# Side-chain swaps in a minibinder against a DinB family protein

Target, a DinB family protein from the Terrabacteria group: MDLLDRMLGHDQWASARLLDLSRGLTDARMDQPFDVGHRTLRATFEHMISSVAFWTAMMAGQRVDVQPDDHLLAALIDRHKFSHAAFAAFARGVRDERRLDDTFVDHIGGRMTLGGGIIHVVLHDAEHRDEALHILRRLGVSDLPEVDHAIWDLTARGA

Starting binder, 91 residues: FTLRFDFTNPKPGALTLIAESDKGKEPDMDFYKDDDGNFHLIISDDEDEYEVVYDEDGNIIESDDLEEIAEKYDITEEDLQDIFDYLAPFY

Modelled complex:
Amino acid sequence: MDLLDRMLGHDQWASARLLDLSRGLTDARMDQPFDVGHRTLRATFEHMISSVAFWTAMMAGQRVDVQPDDHLLAALIDRHKFSHAAFAAFARGVRDERRLDDTFVDHIGGRMTLGGGIIHVVLHDAEHRDEALHILRRLGVSDLPEVDHAIWDLTARGA
Amino acid sequence: FTLRFDFTNPKPGALTLIAESDKGKEPDMDFYKDDDGNFHLIISDDEDEYEVVYDEDGNIIESDDLEEIAEKYDITEEDLQDIFDYLAPFY
């Protein structure tokens, strides 16, 4: 298991845990606005999951369909599983083919490496997970799970 | 609604997409941010082209006939706001 496999394993698991934790929340709490990130927990999750699909398709030079209004929690959970599986498969393919230094043109005309784009997706997910945890804490949700990489490595790696 | 991003032939500086609707004609769309920080949504088909211009906060500040866009493509002003809210964070 190399660094990429560790990053991908943690990224998938950490987001899945926060989504699963949110299963007990009402729509009112999912949609309660705060002065952070995308204002609501639902919008934060939706953006995070949609961004994975968007960046994967852009790096791969492919088409992708998104339904931003398909954001019931059950749908977000399923969308996360699907989009992260596609991202992880793409990222491993780039590593295995030694294309991390190959470039693509991003949506604003900048030239990035595939390695840079892959890291951006993982870090972007981590930034939004922190925003989601902030919202969950302000909602008063008790027993918030640890989702950092160290806990994944100690408890979930190899599962 | 469904937004289809098509990166098979990437174009610098513009995000090409297709909006799918249950009732209307399915247009091509281009979305980009200009040098002044305003966002442009270009909605087109083989016959017509329409433009909607948003400021950085998502207010429509200039547009072609919104009623005509809604009638032809089944894209309401609420849909135009949803499109902005989804796409703008990528810029």

The site on the target includes a helical face bearing S50, S51, F54, A57 and M58, an extended stretch from Q62 to P68, and a loop carrying H107 and I108. The binder's first strand and the loop after it run along the extended stretch, with backbone hydrogen bonds from binder L3, F5 and F7 to target V66, V64 and Q62, respectively. At the binder's other end, Y86, F90 and Y91 also lie against the target.

All structures and binding effects here are model predictions, not experimental findings. Each design is made from the running best, initially the starting binder, and compared with it.

## D35E

The D35E variant, modelled in complex with the target, is seemingly no different as a binder. Binder position 35 sits in a loop and makes no lasting contact with the target as either aspartate or glutamate. The swap keeps the charge and adds one methylene, so there is little for the target to sense. It is not kept.

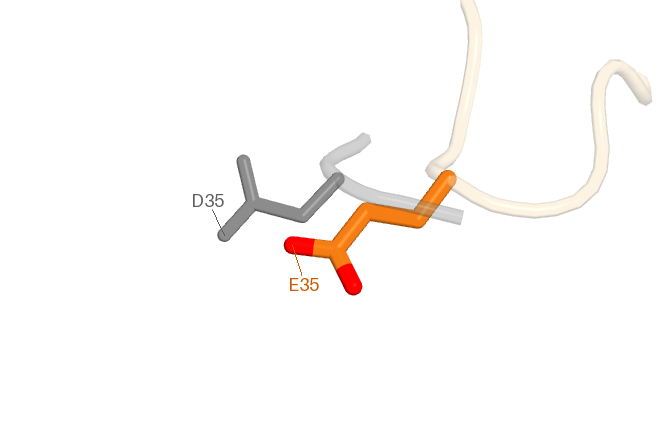
The D35E swap, with no target residue near enough to draw; close-ups show old side chains in gray, new ones in orange and target residues in blue. These views use one predicted model apiece and draw its polar contacts as dashes; the text follows the consensus of the predictions, so the two can differ.

## F5Y/F7Y/A14L

After F5Y/F7Y/A14L, the binder is predicted to hold the target far more loosely than the running best does. Binder F5 originally rests on target F54, V64 and V66, and binder F7 on target F54, A57, M58 and G61. Binder A14 only grazes target H107.

The variant cannot be placed reliably, so its new contacts are unknown. Hydroxyls may be costly to bury on this largely nonpolar surface, but the bulkier leucine could also contribute. The starting binder stays.

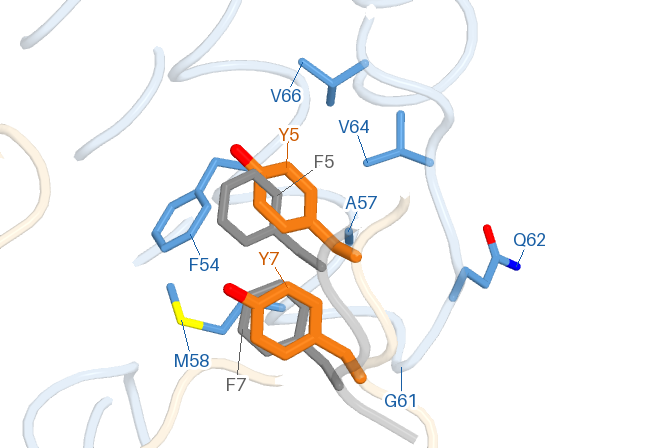
F7Y and F5Y beside target F54, A57, M58, V64 and V66.

## F1H/D6N/F7P

The F1H/D6N/F7P variant is expected to show weaker binding than the running best, and its position on the target is uncertain. Binder F1 had leaned on target P68, while binder D6 formed a salt bridge with target R63. Asparagine lacks the charge for that bridge. Proline at binder position 7 has neither an aromatic ring nor a backbone NH, so it could disturb both packing and backbone pairing. Any of these might matter, and the swaps are dropped.

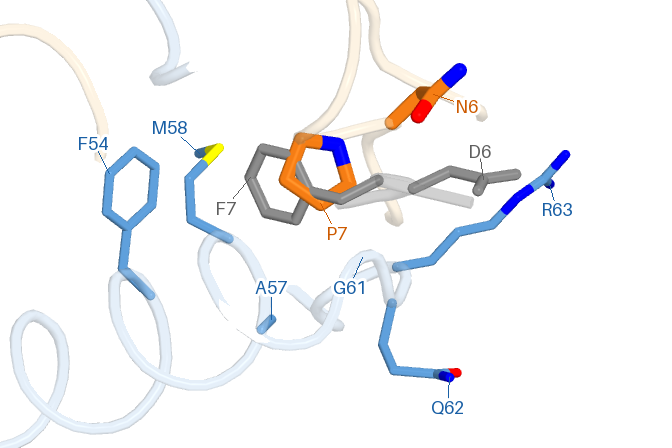
F7P and D6N near target F54, M58, Q62 and R63.

## L3K/R4I/F90Q

The predicted grip of the L3K/R4I/F90Q variant loosens sharply, and no dependable complex emerges. In the running best, binder L3 pairs its backbone with target V66, and binder R4 forms a salt bridge with target D65. Binder F90, in the second helix, covers target S51 and F54 and hydrogen-bonds through its backbone to target H107.

Isoleucine cannot make the salt bridge, and glutamine puts a polar amide where a ring met a ring. With both ends of the binder altered, the cause is unresolved. None of the swaps is kept.

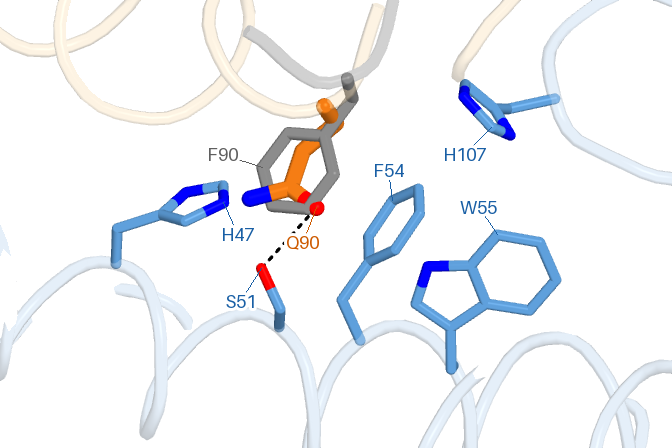
F90Q among target H47, S51, F54, W55 and H107.

## F1Y/F5H/F7R

Once F1Y/F5H/F7R is in the sequence, computed affinity is much lower, and the model settles on no clear arrangement. Binder F1, next to target P68, gains a hydroxyl. The binder phenylalanines flanking target F54 become a polar histidine and a charged arginine. Such groups need hydrogen-bonding partners when buried, and target F54, M58 and V64 offer little of the kind, which plausibly contributes. The running best is unchanged.

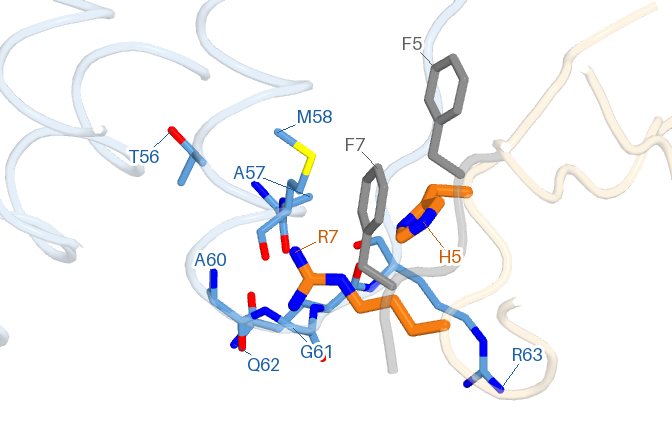
F7R and F5H, with the variant laid onto the earlier design's pose, near target A57, M58, G61 and R63.

## R4N/F7Y/F90W

Modelled with the target, R4N/F7Y/F90W is seemingly a much weaker binder, with no trustworthy placement. Asparagine at binder position 4 gives up the charge that paired with target D65. Binder positions 7 and 90, both previously against target F54, remain aromatic but grow. Aromatic character alone may not be enough here, although the lost charge clouds that reading. The design is set aside.

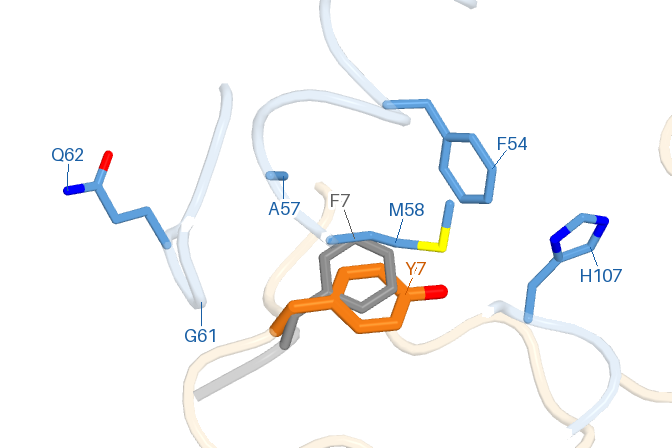
F7Y with target F54, A57, M58, G61, Q62 and H107.

## Y91F

After Y91F, the binder is predicted to hold on more tightly than the running best does. The binder's last residue lies against target H107 and I108 both before and after the swap. Removing the hydroxyl keeps the ring and may make it easier to bury beside isoleucine.

Elsewhere, binder E20 is no longer close to target D65, which could ease repulsion between the acids. Both explanations are inferences, but the predicted gain belongs to this single swap. Y91F becomes the running best.

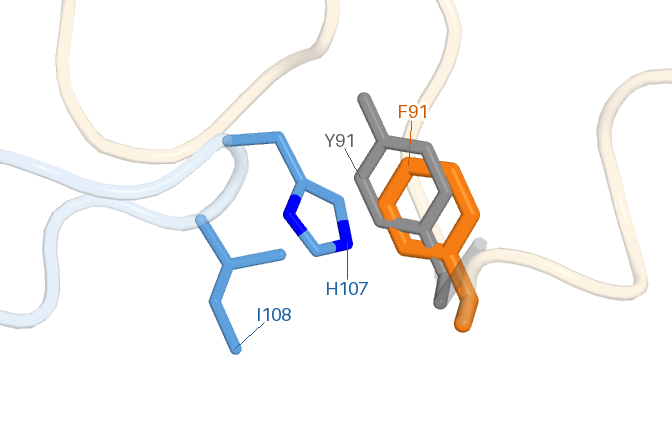
Y91F next to target H107 and I108.

## L3G/F7E/T8I

The L3G/F7E/T8I variant is expected to bind far more weakly than the running best, and its docking is unresolved. Glycine removes the binder L3 side chain from target P68 and makes the strand more flexible. Isoleucine replaces the polar binder T8 beside target Q62 and R63. Glutamate at binder position 7 brings a charge to the ring's former place against target F54 and M58, a likely mismatch that this design does not isolate. The swaps are discarded.

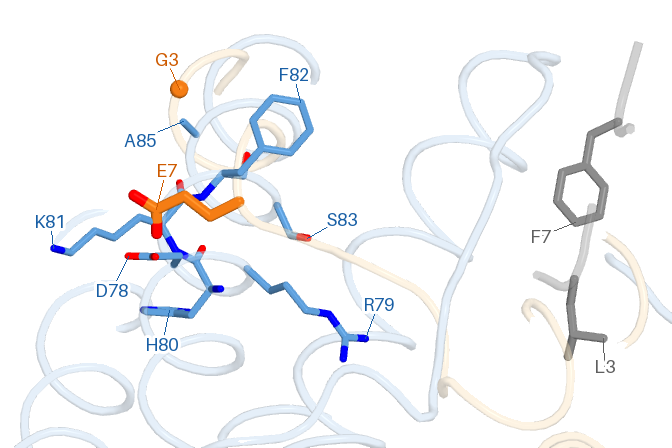
F7E and L3G, with the variant laid onto the earlier design's pose, and target residues D78 to S83 and A85.

## F7Y

With F7Y alone, the modelled grip loosens, and the binder loses its well-defined position. The only addition is a hydroxyl at the tip of the ring that sat against target F54, A57, M58 and G61.

That spot probably has little room for the hydroxyl, or no partner for it. The swap may therefore account for part of the larger predicted losses in the earlier designs containing it. Binder F7 stays.

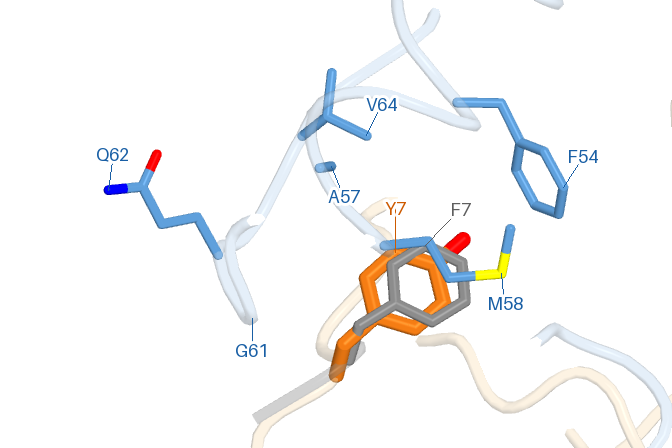
F7Y beside target F54, A57, M58, G61, Q62 and V64.

## F7I/T8F/Y86F

Once F7I/T8F/Y86F is in place, predicted affinity falls steeply, leaving no reliable complex to inspect. Isoleucine keeps binder position 7 hydrophobic, but its short, branched shape may not span target F54 to G61 as the flat ring does. Binder position 8 gains bulk beside target Q62 and R63, and binder Y86, on target P68, loses its hydroxyl. Their effects cannot be separated, and none is adopted.

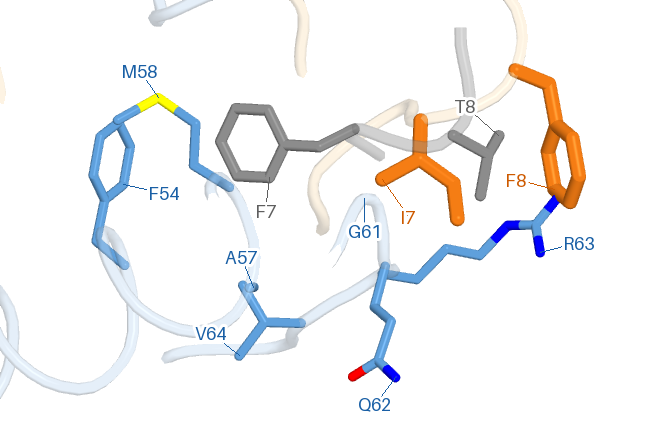
F7I and T8F, with the variant laid onto the earlier design's pose, near target F54, M58, Q62 and R63.

## L15I/Y86E/L87A

The L15I/Y86E/L87A variant, modelled on the target, is seemingly a stronger binder. In the binder's second strand, I15 keeps the leucine's contact with target F54 and also reaches target H107. Binder E86 lies against target V66, whereas the tyrosine lay against P68. Binder position 87 has no persistent target contact either way.

Binder P12 now meets target V105, and binder R4 touches target V64, though it also nears the like-charged target R63. Binder F1 and T2 lose hydrogen bonds to target D69 and Q67, respectively. Better packing may outweigh these costs, but no single swap can take the credit. All three enter the running best.

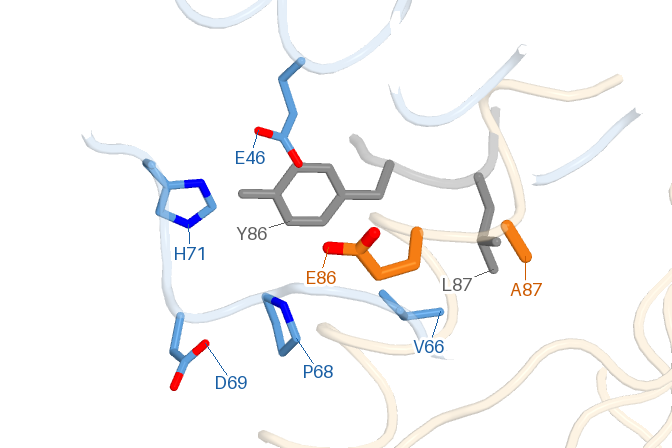
Y86E and L87A with target E46, V66, P68, D69 and H71.

## L3Y/F5L/I15Y

After L3Y/F5L/I15Y, the computed hold on the target is much looser, and the binder's location is in doubt. Binder L3 had rested on target V66, F5 on target F54, V64 and V66, and I15 on target F54 and H107. Trading one ring for leucine while adding tyrosines nearby reshapes this hydrophobic cluster, perhaps leaving both gaps and crowding. The running best stands.

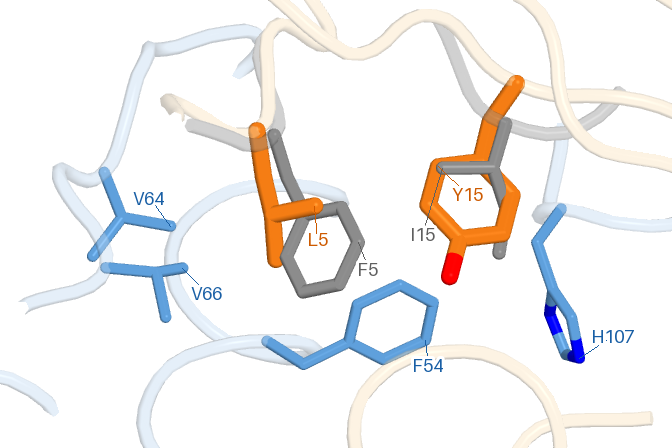
F5L and I15Y around target F54, V64, V66 and H107.

## P27A/M29L/Y32W

The P27A/M29L/Y32W variant is expected to bind more strongly than the running best. All three positions are in the binder's third strand, and none has a stable target contact before or after.

The differences appear elsewhere. Binder G13 gains a backbone hydrogen bond with target H107, and binder D82 settles against target P68, although near the like-charged target D69. The swaps may adjust how the fold presents these residues, but the contacts do not reveal how. This design becomes the running best.

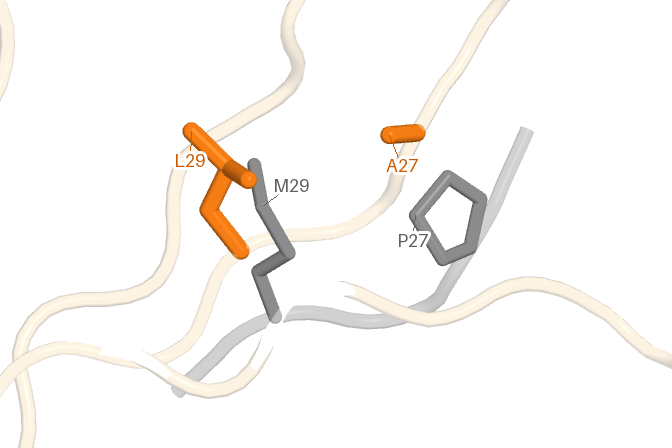
P27A and M29L, with no target residue close enough to be drawn.

## L3I/P12A/I15E

The predicted grip of L3I/P12A/I15E loosens greatly, with no convincing docked structure. Isoleucine changes the branching of binder position 3 against target V66, and alanine removes the rigid binder proline that touched target V105. Glutamate replaces binder I15 beside target F54 and H107, where burying a carboxylate is plausibly expensive. Individual effects remain unknown, and the swaps are not retained.

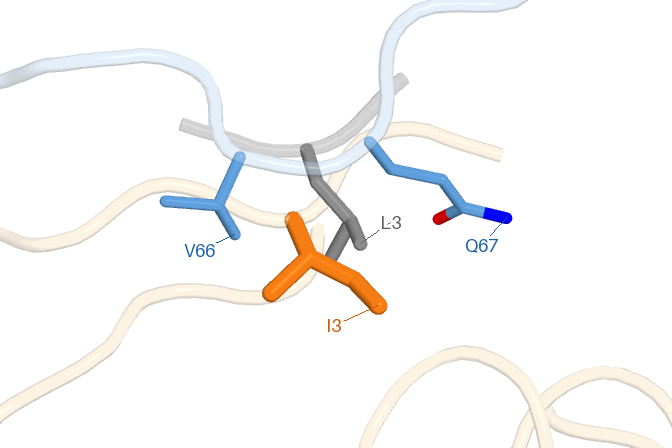
L3I beside target V66 and Q67.

## I15V/P89G/F90L

With I15V/P89G/F90L in the sequence, modelled affinity is much lower. Binder V15 still touches target H107 but no longer reaches F54. Binder L90 keeps target F54 and the backbone bond to H107, yet loses S51. Glycine at binder position 89 gives up the proline's faint contact with target H47.

The backbone bonds from binder G13 and A14 to target H107 also vanish, as does the contact of binder D82 with target P68. Smaller side chains seem to underfill the space around target F54, possibly unsettling the neighbouring binder loop. The design is dropped.

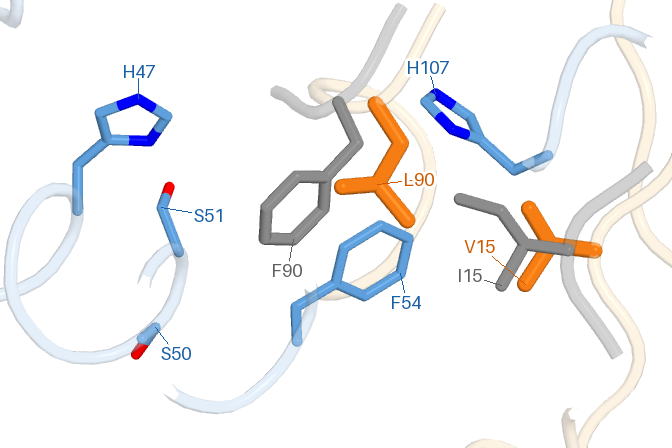
F90L and I15V among target H47, S50, S51, F54 and H107.

## L3A/R4K/F91L

In the modelled complex, L3A/R4K/F91L is seemingly a weaker binder. Binder A3 preserves both the backbone bond and the packing with target V66. Binder K4 forms a salt bridge with target D65, and binder E86 picks up target Q67.

However, binder L91 only skims target H107 and I108, where the ring sat firmly. Binder P12 leaves target V105, and binder G13 and A14 lose their bonds to target H107. These losses appear to outweigh the new salt bridge, and the running best is kept.

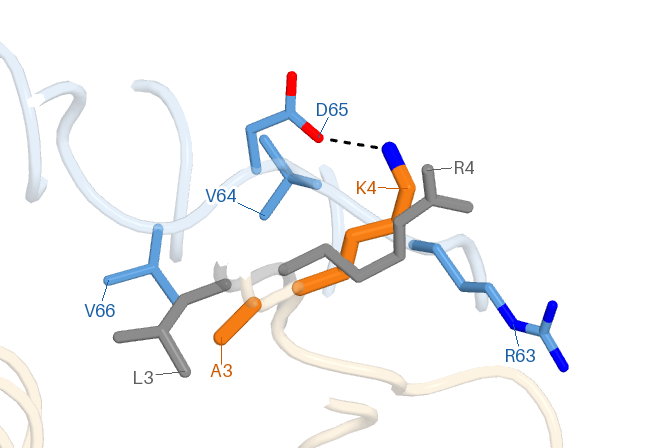
R4K and L3A along target R63, V64, D65 and V66.

## T8H/G13L/F91L

After T8H/G13L/F91L, the binder is predicted to hold on far more loosely. Binder H8 merely brushes target G61, Q62 and R63, whereas threonine nestled against the last two. Binder L13 trades glycine's backbone bond to target H107 for glancing contacts with H107, I108 and G109, and binder A14 loses its bond too.

Glycine may permit a close approach or backbone shape that leucine cannot. Yet binder L91 again sits lightly on the target, and these bonds also vanished in the previous design with G13 intact. None of the swaps is carried forward.

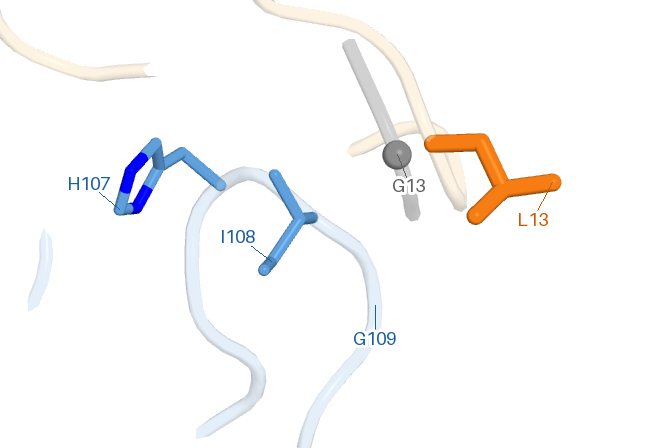
G13L next to target H107, I108 and G109.

## The final design

The best design overall carries L15I/P27A/M29L/Y32W/Y86E/L87A/Y91F. It is predicted to bind far better than the starting binder, and its interface is modelled with confidence.

Final sequence: FTLRFDFTNPKPGAITLIAESDKGKEADLDFWKDDDGNFHLIISDDEDEYEVVYDEDGNIIESDDLEEIAEKYDITEEDLQDIFDEAAPFF

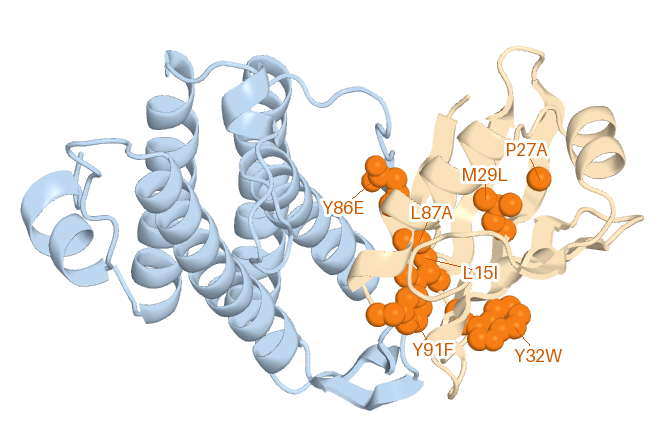
The whole final complex, with the target in pale blue, the binder in pale orange and side chains that differ from the start as orange spheres.

## What this target wants from a binder

The predictions favor backbone pairing at two places: binder positions 3, 5 and 7 with target V66, V64 and Q62, and binder G13 and A14 with target H107. Between them, nonpolar side chains surround target F54: phenylalanine at binder positions 5, 7 and 90, and isoleucine or leucine at 15. At the edge, binder D6 supplies an acid for target R63, while the small binder T8 fits beside target Q62 and R63.

The firmest evidence comes from single swaps, which favor phenylalanine over tyrosine at both binder position 7 and binder position 91, the latter against target H107 and I108. Binder position 86 need not be aromatic, and swaps in the third strand may help indirectly.

The combined swaps suggest, less certainly, avoiding polar or charged groups around target F54, smaller side chains at binder positions 15, 90 and 91, and added bulk at binder positions 8 and 13.